The target is a MarR-type helix-turn-helix domain from a protein found in Alphaproteobacteria. The site addressed here is mostly helical and rich in arginine, with acidic and hydrophobic side chains set among the positive charges.

Target sequence: MANQRPDLLARRLVRDMMIYTRGVKMRWVPLETVARRLVLKDANATSAALALAESEGWLTVKDGESLCLTDAGRQMAKL

The starting design was a minibinder of 73 residues: MAKLSEEELDELERAVRESPEGPLDGAFRFTERFLERNPEIAREFAGYPDDSFEAIVHRAALQFLDQLDEYRQ

Co-folded model of the target and the binder:
């Protein structure tokens, strides 16, 4: 597929969420807000990265539109 | 897009590893200093005309961490 490194983008998304939410639990952030802040232009690459972050348990994704950082995501961002 | 040299990646790794406030803070501090010394490179991370320097540093730091992740592989 055309996604060159979904694992890198997934980590970038999680790290952005960690910074933006300051690690606060149960904080839902619109995907568009994150995508705008990171200037993400490739929707397919973004979707693949979100799927990976979800499968790793780092983010919870609602309706493909909202993101919430999990405890596992917080731990990944500290590495 | 600006790529860090091996020497710069080693410095970033030390900043990440040694930061008392955590790896994201270490990356942010490294990137802040780097862009202050290389303002022409900061322009590569501007996304919008009214970006603050902090927004530029934020975006650059995350991109530099991507490079560090690849370097460690």
């Amino acid at each position: 597929m055309a996604n060159q490194r979904p694992d890198l983008l997934a980590r970038r998304l999680v790290r952005d969420m960690m910074i933006y939410t300051r690690g606060v639990k149960m904080r839902w952030v619109p995907l568009e807000t994150v995508a705008r802040r990171l200037v993400l232009k490739d929707a397919n690459a973004t979707s693949a990265a979100l799927a990976l972050a979800e499968s790793e348990g780092w983010l919870t994704v609602k309706d493909g539109e909202s993101l919430c950082l999990t405890d596992a995501g917080r731990q990944m961002a500290k590495l | 897009m600006a790529k860090l040299s091996e020497e710069e990646l080693d410095e970033l790794e030390r900043a990440v590893r040694e930061s008392p406030e955590g790896p994201l803070d270490g990356a942010f501090r490294f990137t802040e200093r780097f862009l202050e010394r290389n303002p022409e490179i900061a322009r590569e991370f501007a996304g919008y005309p009214d970006d603050s320097f902090e927004a530029i540093v934020h975006r650059a730091a995350l991109q530099f961490l991507d490079q560090l992740d690849e370097y460690r592989q």

All the structures and binding effects described here were predicted by a computer model, not measured in a laboratory.

The starting binder met the target mainly through its fourth helix, with further contacts from helix 2 and a loop. Each variant made substitutions in the baseline, meaning the best binder design up to that point.

## Variant 1: His58 and Asp66

The His58→Lys + Asp66→Tyr variant was predicted to be a far weaker binder than the baseline. His58 had hydrogen-bonded to target Asp16 and rested against Ile19, while Asp66 had touched target Leu8 and formed a salt bridge with Arg12. Tyrosine cannot supply that negative charge, and lysine has a different reach from histidine. The model could not place this variant reliably, and either substitution could have been responsible.

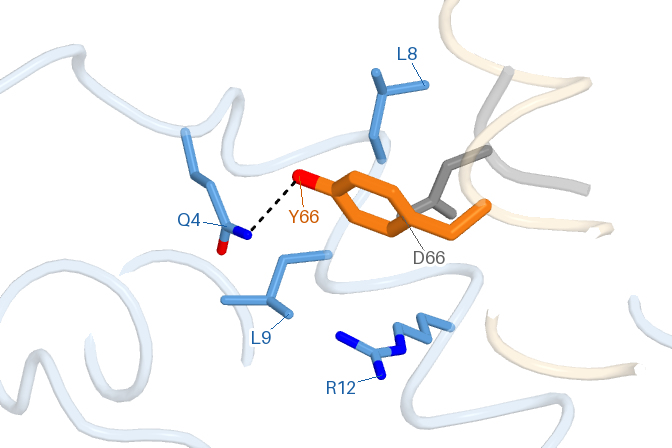
Asp66→Tyr, with the old side chain in gray, the new one in orange, and target Gln4, Leu8, Leu9 and Arg12 in blue. Only one of the repeated predictions is pictured each time, with dashes for its possible hydrogen bonds; a bond that most other predictions lack is treated as absent in the text.

## Variant 2: His58 and Gln63

Set against the baseline, His58→Arg + Gln63→Asp bound far more weakly in the model, and no dependable complex emerged. Arginine might seem a natural partner for target Asp16, but it may have been too long for the space histidine occupied. Gln63 had only grazed target Arg12, although aspartate, a poor helix former, could have done harm of its own.

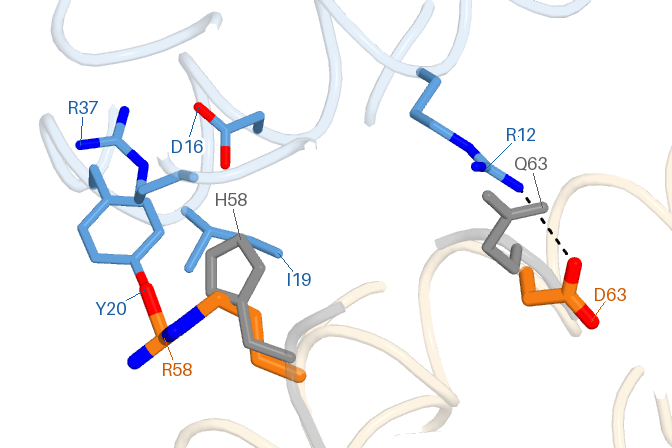
His58→Arg + Gln63→Asp beside target Arg12, Asp16, Ile19, Tyr20 and Arg37.

## Variant 3: Pro23 and Asp69

Introducing Pro23→Asp + Asp69→Lys gave much looser predicted binding. Pro23, in helix 2, had lain against target Lys78 and Leu79, and Asp69, in helix 4, had paired with target Arg15. The new contacts were uncertain, but reversing the charge at position 69 plausibly turned attraction into repulsion. Losing the proline ring may have added to the cost.

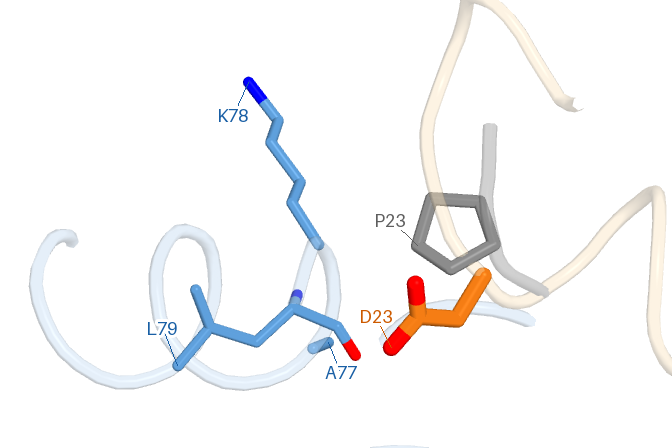
Pro23→Asp near target Ala77, Lys78 and Leu79, with the variant laid onto the earlier design's pose.

## Variant 4: Pro23 and Gln63

The binder was modified through Pro23→Tyr + Gln63→Asn, and its computed affinity fell sharply. The model found no convincing way to dock it. Tyrosine may have been too bulky for proline's spot beside target Lys78 and Leu79, while asparagine, near target Arg12, is less suited to a helix than glutamine. The two effects could not be separated.

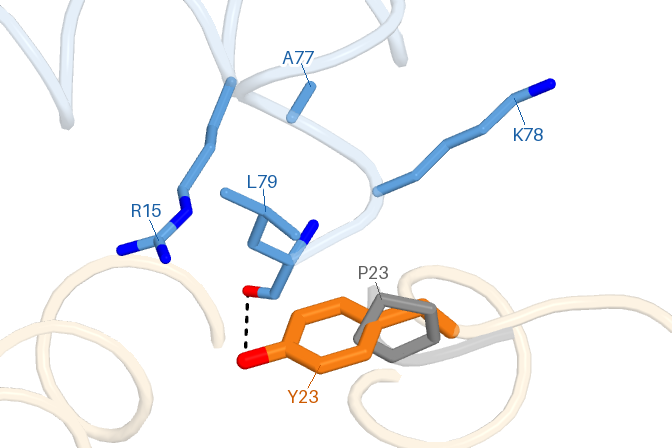
Pro23→Tyr with target Arg15, Ala77, Lys78 and Leu79.

## Variant 5: Ala61

The Ala61→Arg variant was a stronger predicted binder than the baseline. Alanine at this helix 4 position had made no consistent contact, whereas arginine reached target Ile19, probably using the hydrocarbon stretch of its long side chain.

Nearby, binder His58 gained packing against target Asp16 and Tyr20, and binder Arg59 against target Leu38. Binder Leu24 and Leu62 drew away from target Arg15 and Asp16, respectively. Arg61 was carried forward in the new baseline.

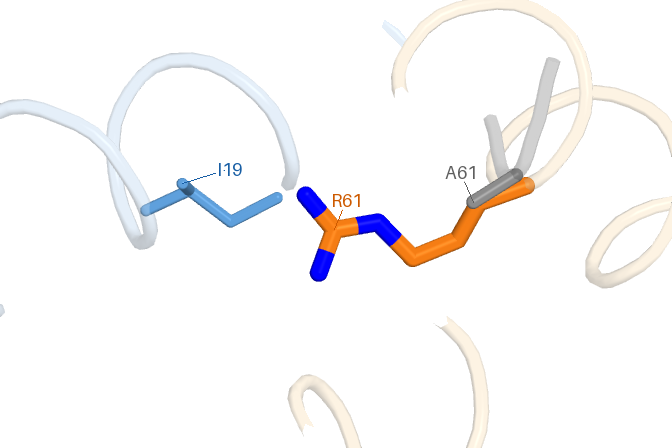
Ala61→Arg beside target Ile19.

## Variant 6: Arg61 and Arg72

Compared with the new baseline, Arg61→Lys + Arg72→Met was predicted to bind far more weakly. Arg61 had leaned on target Ile19, while Arg72, at the end of helix 4, had merely brushed target Leu79. Keeping a positive charge at position 61 was not enough in this pair, but without a trustworthy structure the cause remained open.

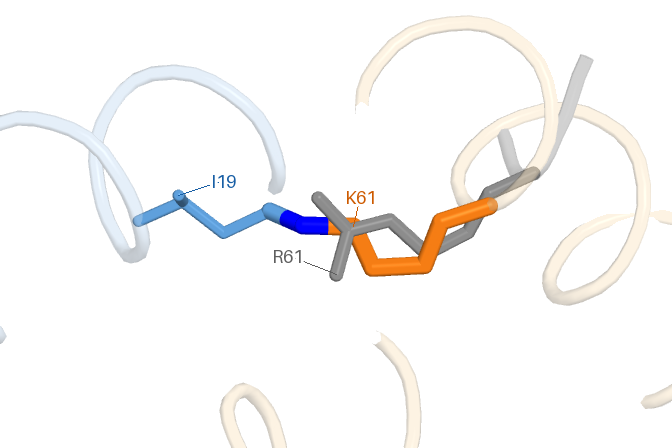
Arg61→Lys next to target Ile19.

## Variant 7: Leu62

With Leu62→Trp introduced, modelled binding became much looser. Leu62 had sat in the middle of helix 4's binding face, against target Arg12 and Arg15. The variant could not be positioned with confidence, suggesting that tryptophan's large, rigid rings did not fit where leucine had.

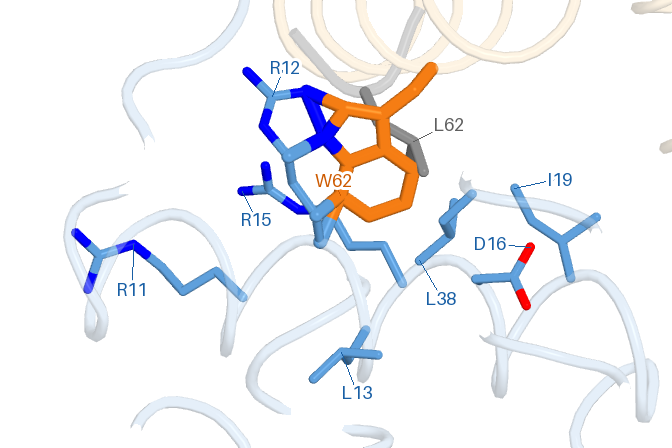
Leu62→Trp among target residues including Arg12, Arg15, Asp16 and Leu38.

## Variant 8: Val16 and Tyr48

After the substitutions Val16→Leu + Tyr48→Asn, predicted affinity fell. Val16, in helix 1, had packed against target Leu79, which leucine only skimmed. In the binder's loop, Asn48 kept tyrosine's hydrogen bond to the backbone of target Arg36 but lost its packing against Arg36 and Val39.

Binder Leu24 also traded target Met18 for Leu79, and binder Arg61 left target Ile19. Preserving the hydrogen bond apparently did not make up for the poorer packing.

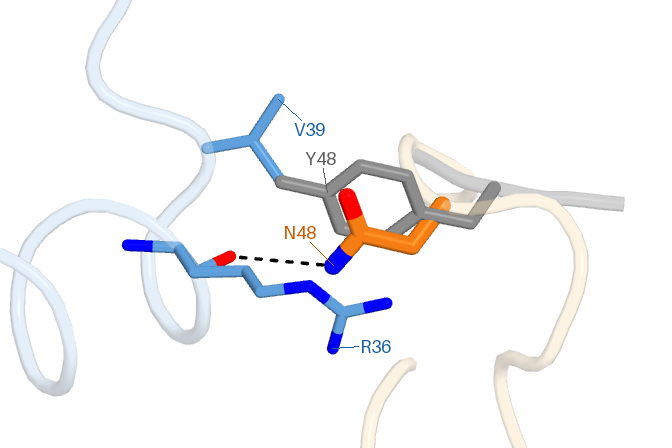
Tyr48→Asn with target Arg36 and Val39.

## Variant 9: Arg61 and Gln63

The Arg61→Ser + Gln63→Glu variant was modelled as a weaker binder than the baseline. Glu63 settled against target Arg12 and formed a salt bridge with it, and binder Leu24 and Leu62 regained target Arg15 and Asp16. The short Ser61, however, lost touch with target Ile19. Given arginine's earlier advantage over alanine, its removal probably outweighed those gains.

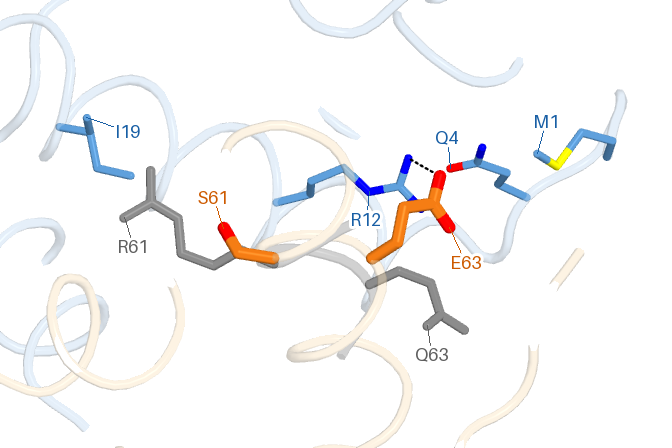
Arg61→Ser + Gln63→Glu with target Met1, Gln4, Arg12 and Ile19.

## Variant 10: Ala55 and Gln63

Relative to the baseline, Ala55→Leu + Gln63→Leu bound more tightly in the prediction. Both positions lie in helix 4. Leu55 reached target Arg37 where alanine had made no lasting contact, and Leu63 lay against target Arg12, which glutamine had hardly touched. Both leucines likely used the nonpolar stems of these arginines, though neither was tested alone.

Binder Tyr48 lost its hydrogen bond to target Arg36 and its contact with Val39, and binder Leu24 lost target Met18. The variant nevertheless became the baseline.

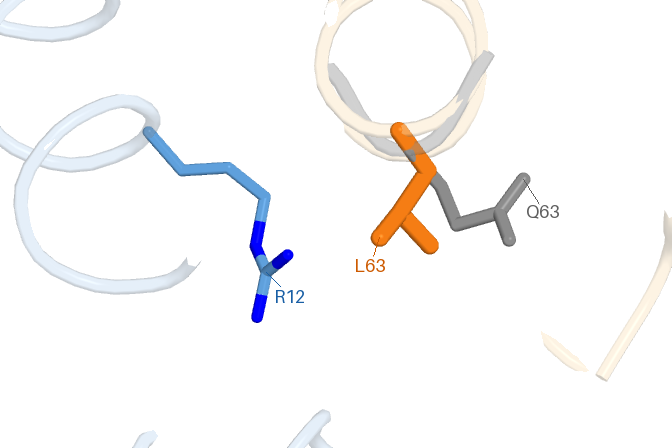
Gln63→Leu beside target Arg12.

## Variant 11: Tyr71 and Gln73

Introducing Tyr71→Arg + Gln73→Glu produced tighter computed binding. Neither original residue had engaged the target steadily, and Arg71, in helix 4, did not either. Glu73, at the binder's tail, formed a salt bridge with target Arg5, although it also came close to the negative charge of target Asp7.

Elsewhere, binder Pro23 picked up target Lys78, and binder Leu24 picked up target Arg15 and Met18. The salt bridge is a plausible contributor, but its share was not isolated. Both substitutions joined the baseline.

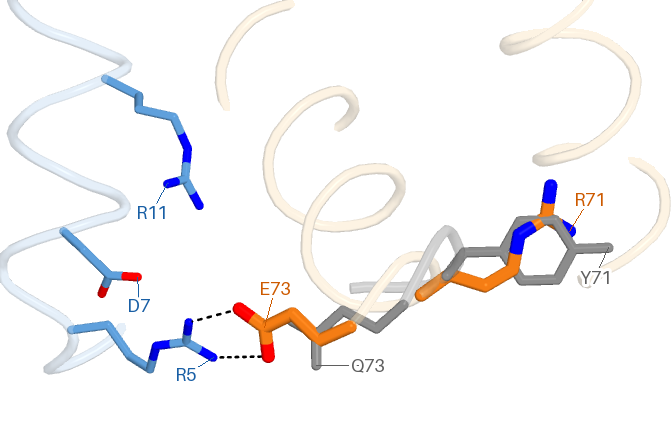
Tyr71→Arg + Gln73→Glu with target Arg5, Asp7 and Arg11, the old binder laid onto the new pose.

## Variant 12: His58

The His58→Leu variant was expected to be a weaker binder than the baseline. Histidine had hydrogen-bonded to target Asp16 while nestling against Asp16, Ile19 and Tyr20. Leucine made only glancing contact with target Asp16, Ile19 and Leu38, and packing shifted around binder Leu62 and Asp66. This partly polar spot seems to suit a compact ring that can also donate a hydrogen bond.

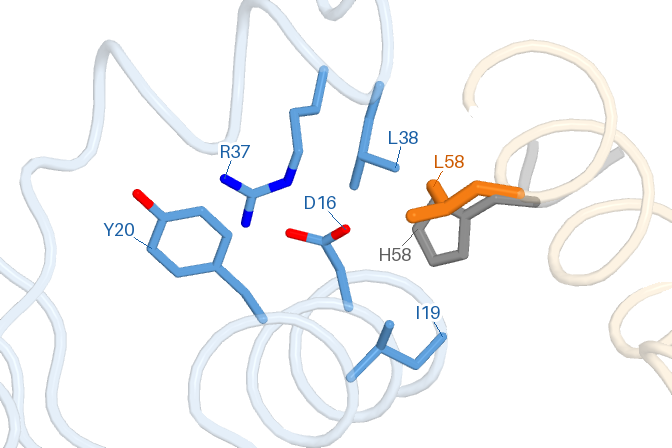
His58→Leu among target Asp16, Ile19, Tyr20, Arg37 and Leu38.

## Variant 13: Leu24 and Glu73

Next to the baseline, Leu24→Val + Glu73→Asp bound far more weakly in the model. Both substitutions shortened a side chain. Leu24, in helix 2, had spanned target Arg15, Met18 and Ile19, but valine reached only Ile19. Asp73 lost the salt bridge to target Arg5.

Among other shifts, binder Pro23 and Arg61 parted from target Lys78 and Ile19, respectively. A new salt bridge between binder Asp50 and target Arg36 evidently did not compensate.

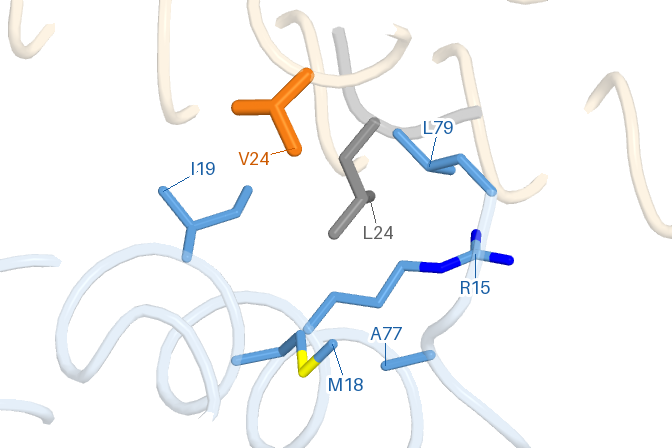
Leu24→Val with target Arg15, Met18, Ile19, Ala77 and Leu79.

## Variant 14: Leu55 and Glu73

When Leu55→Met + Glu73→Asp was introduced, predicted binding stayed about the same, and the baseline was retained. Methionine covered target Arg37 as leucine had, while a few contacts elsewhere came and went. This time Asp73 kept the salt bridge to target Arg5, still near target Asp7. That tolerance of aspartate points to Leu24→Val as the likelier problem in the previous variant.

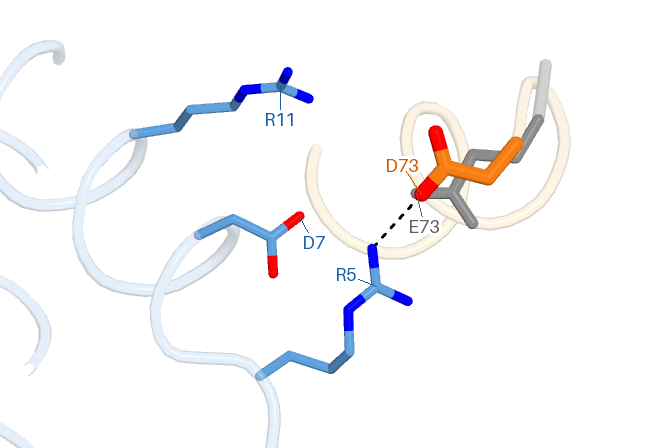
Glu73→Asp near target Arg5, Asp7 and Arg11.

## Variant 15: Leu55 and Arg59

The binder was altered through Leu55→Phe + Arg59→Gln, and its modelled affinity dropped steeply. Phe55 still lay against target Arg37. Gln59, a turn along helix 4, preserved arginine's hydrogen bond to the backbone of that same target residue but no longer touched target Val39.

Binder His58, Leu62 and Asp66 lost packing against target Asp16, Leu38 and Leu8, respectively, although binder Glu73 gained a salt bridge with target Arg11. Losses spread so widely suggest that the whole helix sat less snugly.

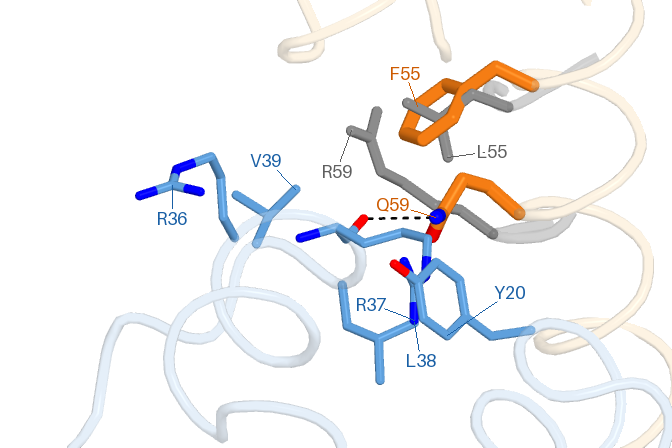
Leu55→Phe + Arg59→Gln with target Tyr20, Arg36, Arg37, Leu38 and Val39.

## Variant 16: Arg59

The Arg59→Glu variant was a far weaker predicted binder than the baseline, and its placement on the target was unreliable. An acid might look attractive for such a positive site, but Arg59 had bonded to the backbone of target Arg37, presumably at its carbonyl oxygen, and rested on target Val39. Glutamate is shorter and its charged side chain cannot donate that hydrogen bond, which may explain the result.

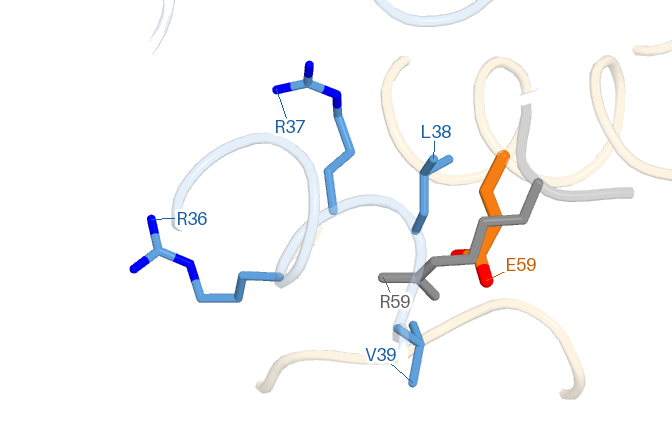
Arg59→Glu beside target Arg36, Arg37, Leu38 and Val39.

## Variant 17: Leu62 and Leu65

Against the baseline, Leu62→Asp + Leu65→Ile was computed to bind far more weakly. Leu62 had fitted among target Arg12, Arg15 and Leu38, with Leu65, also in helix 4, against target Arg15. No credible complex was found. Aspartate probably removed hydrophobic packing while putting a negative charge near target Asp16, and isoleucine's different branching may also have mattered.

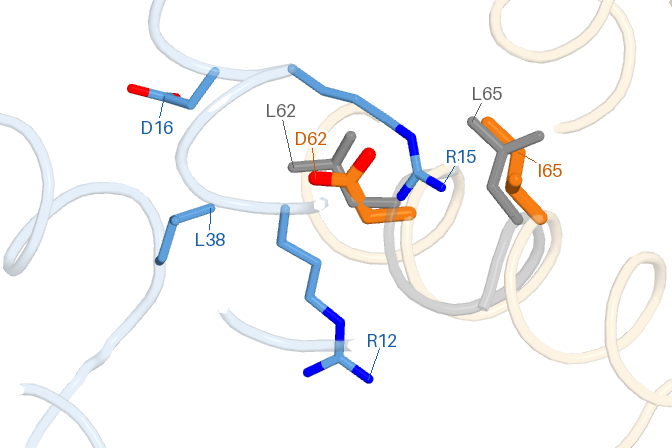
Leu62→Asp + Leu65→Ile with target Arg12, Arg15, Asp16 and Leu38.

## The resulting design

The best design overall was variant 11, carrying Ala55→Leu + Ala61→Arg + Gln63→Leu + Tyr71→Arg + Gln73→Glu. It was predicted to bind far better than the starting design, and the model was confident in its interface.

Final sequence: MAKLSEEELDELERAVRESPEGPLDGAFRFTERFLERNPEIAREFAGYPDDSFELIVHRARLLFLDQLDERRE

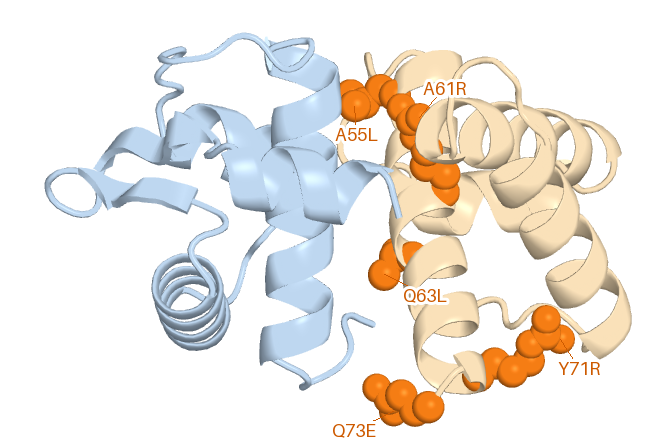
The whole final complex, with the target in pale blue, the binder in pale orange and the side chains that differ from the start as orange spheres.

## What this target wants

The predictions favored a binder that used the target's arginines both as charges and as surfaces to pack against. Binder leucines at 55, 62, 63 and 65 covered target Arg37, Arg12 and Arg15, and methionine appeared acceptable at 55. Toward the binder's tail, acidic side chains at 66, 69, 70 and 73 paired with target Arg5, Arg11, Arg12 and Arg15.

They also favored binder histidine at 58 for target Asp16, arginine at 59 for the backbone of target Arg37, and arginine at 61 to reach target Ile19. Outside helix 4, the preferred designs kept the packing supplied by binder Pro23, Leu24 and Tyr48.

The clearest things to avoid, according to the model, were leucine at binder position 58, glutamate at 59 and tryptophan at 62. Paired substitutions argued more tentatively against shortening the side chains at 24, 48 or 61, replacing Pro23, putting a charge at 62, or removing the acids at 66 and 69.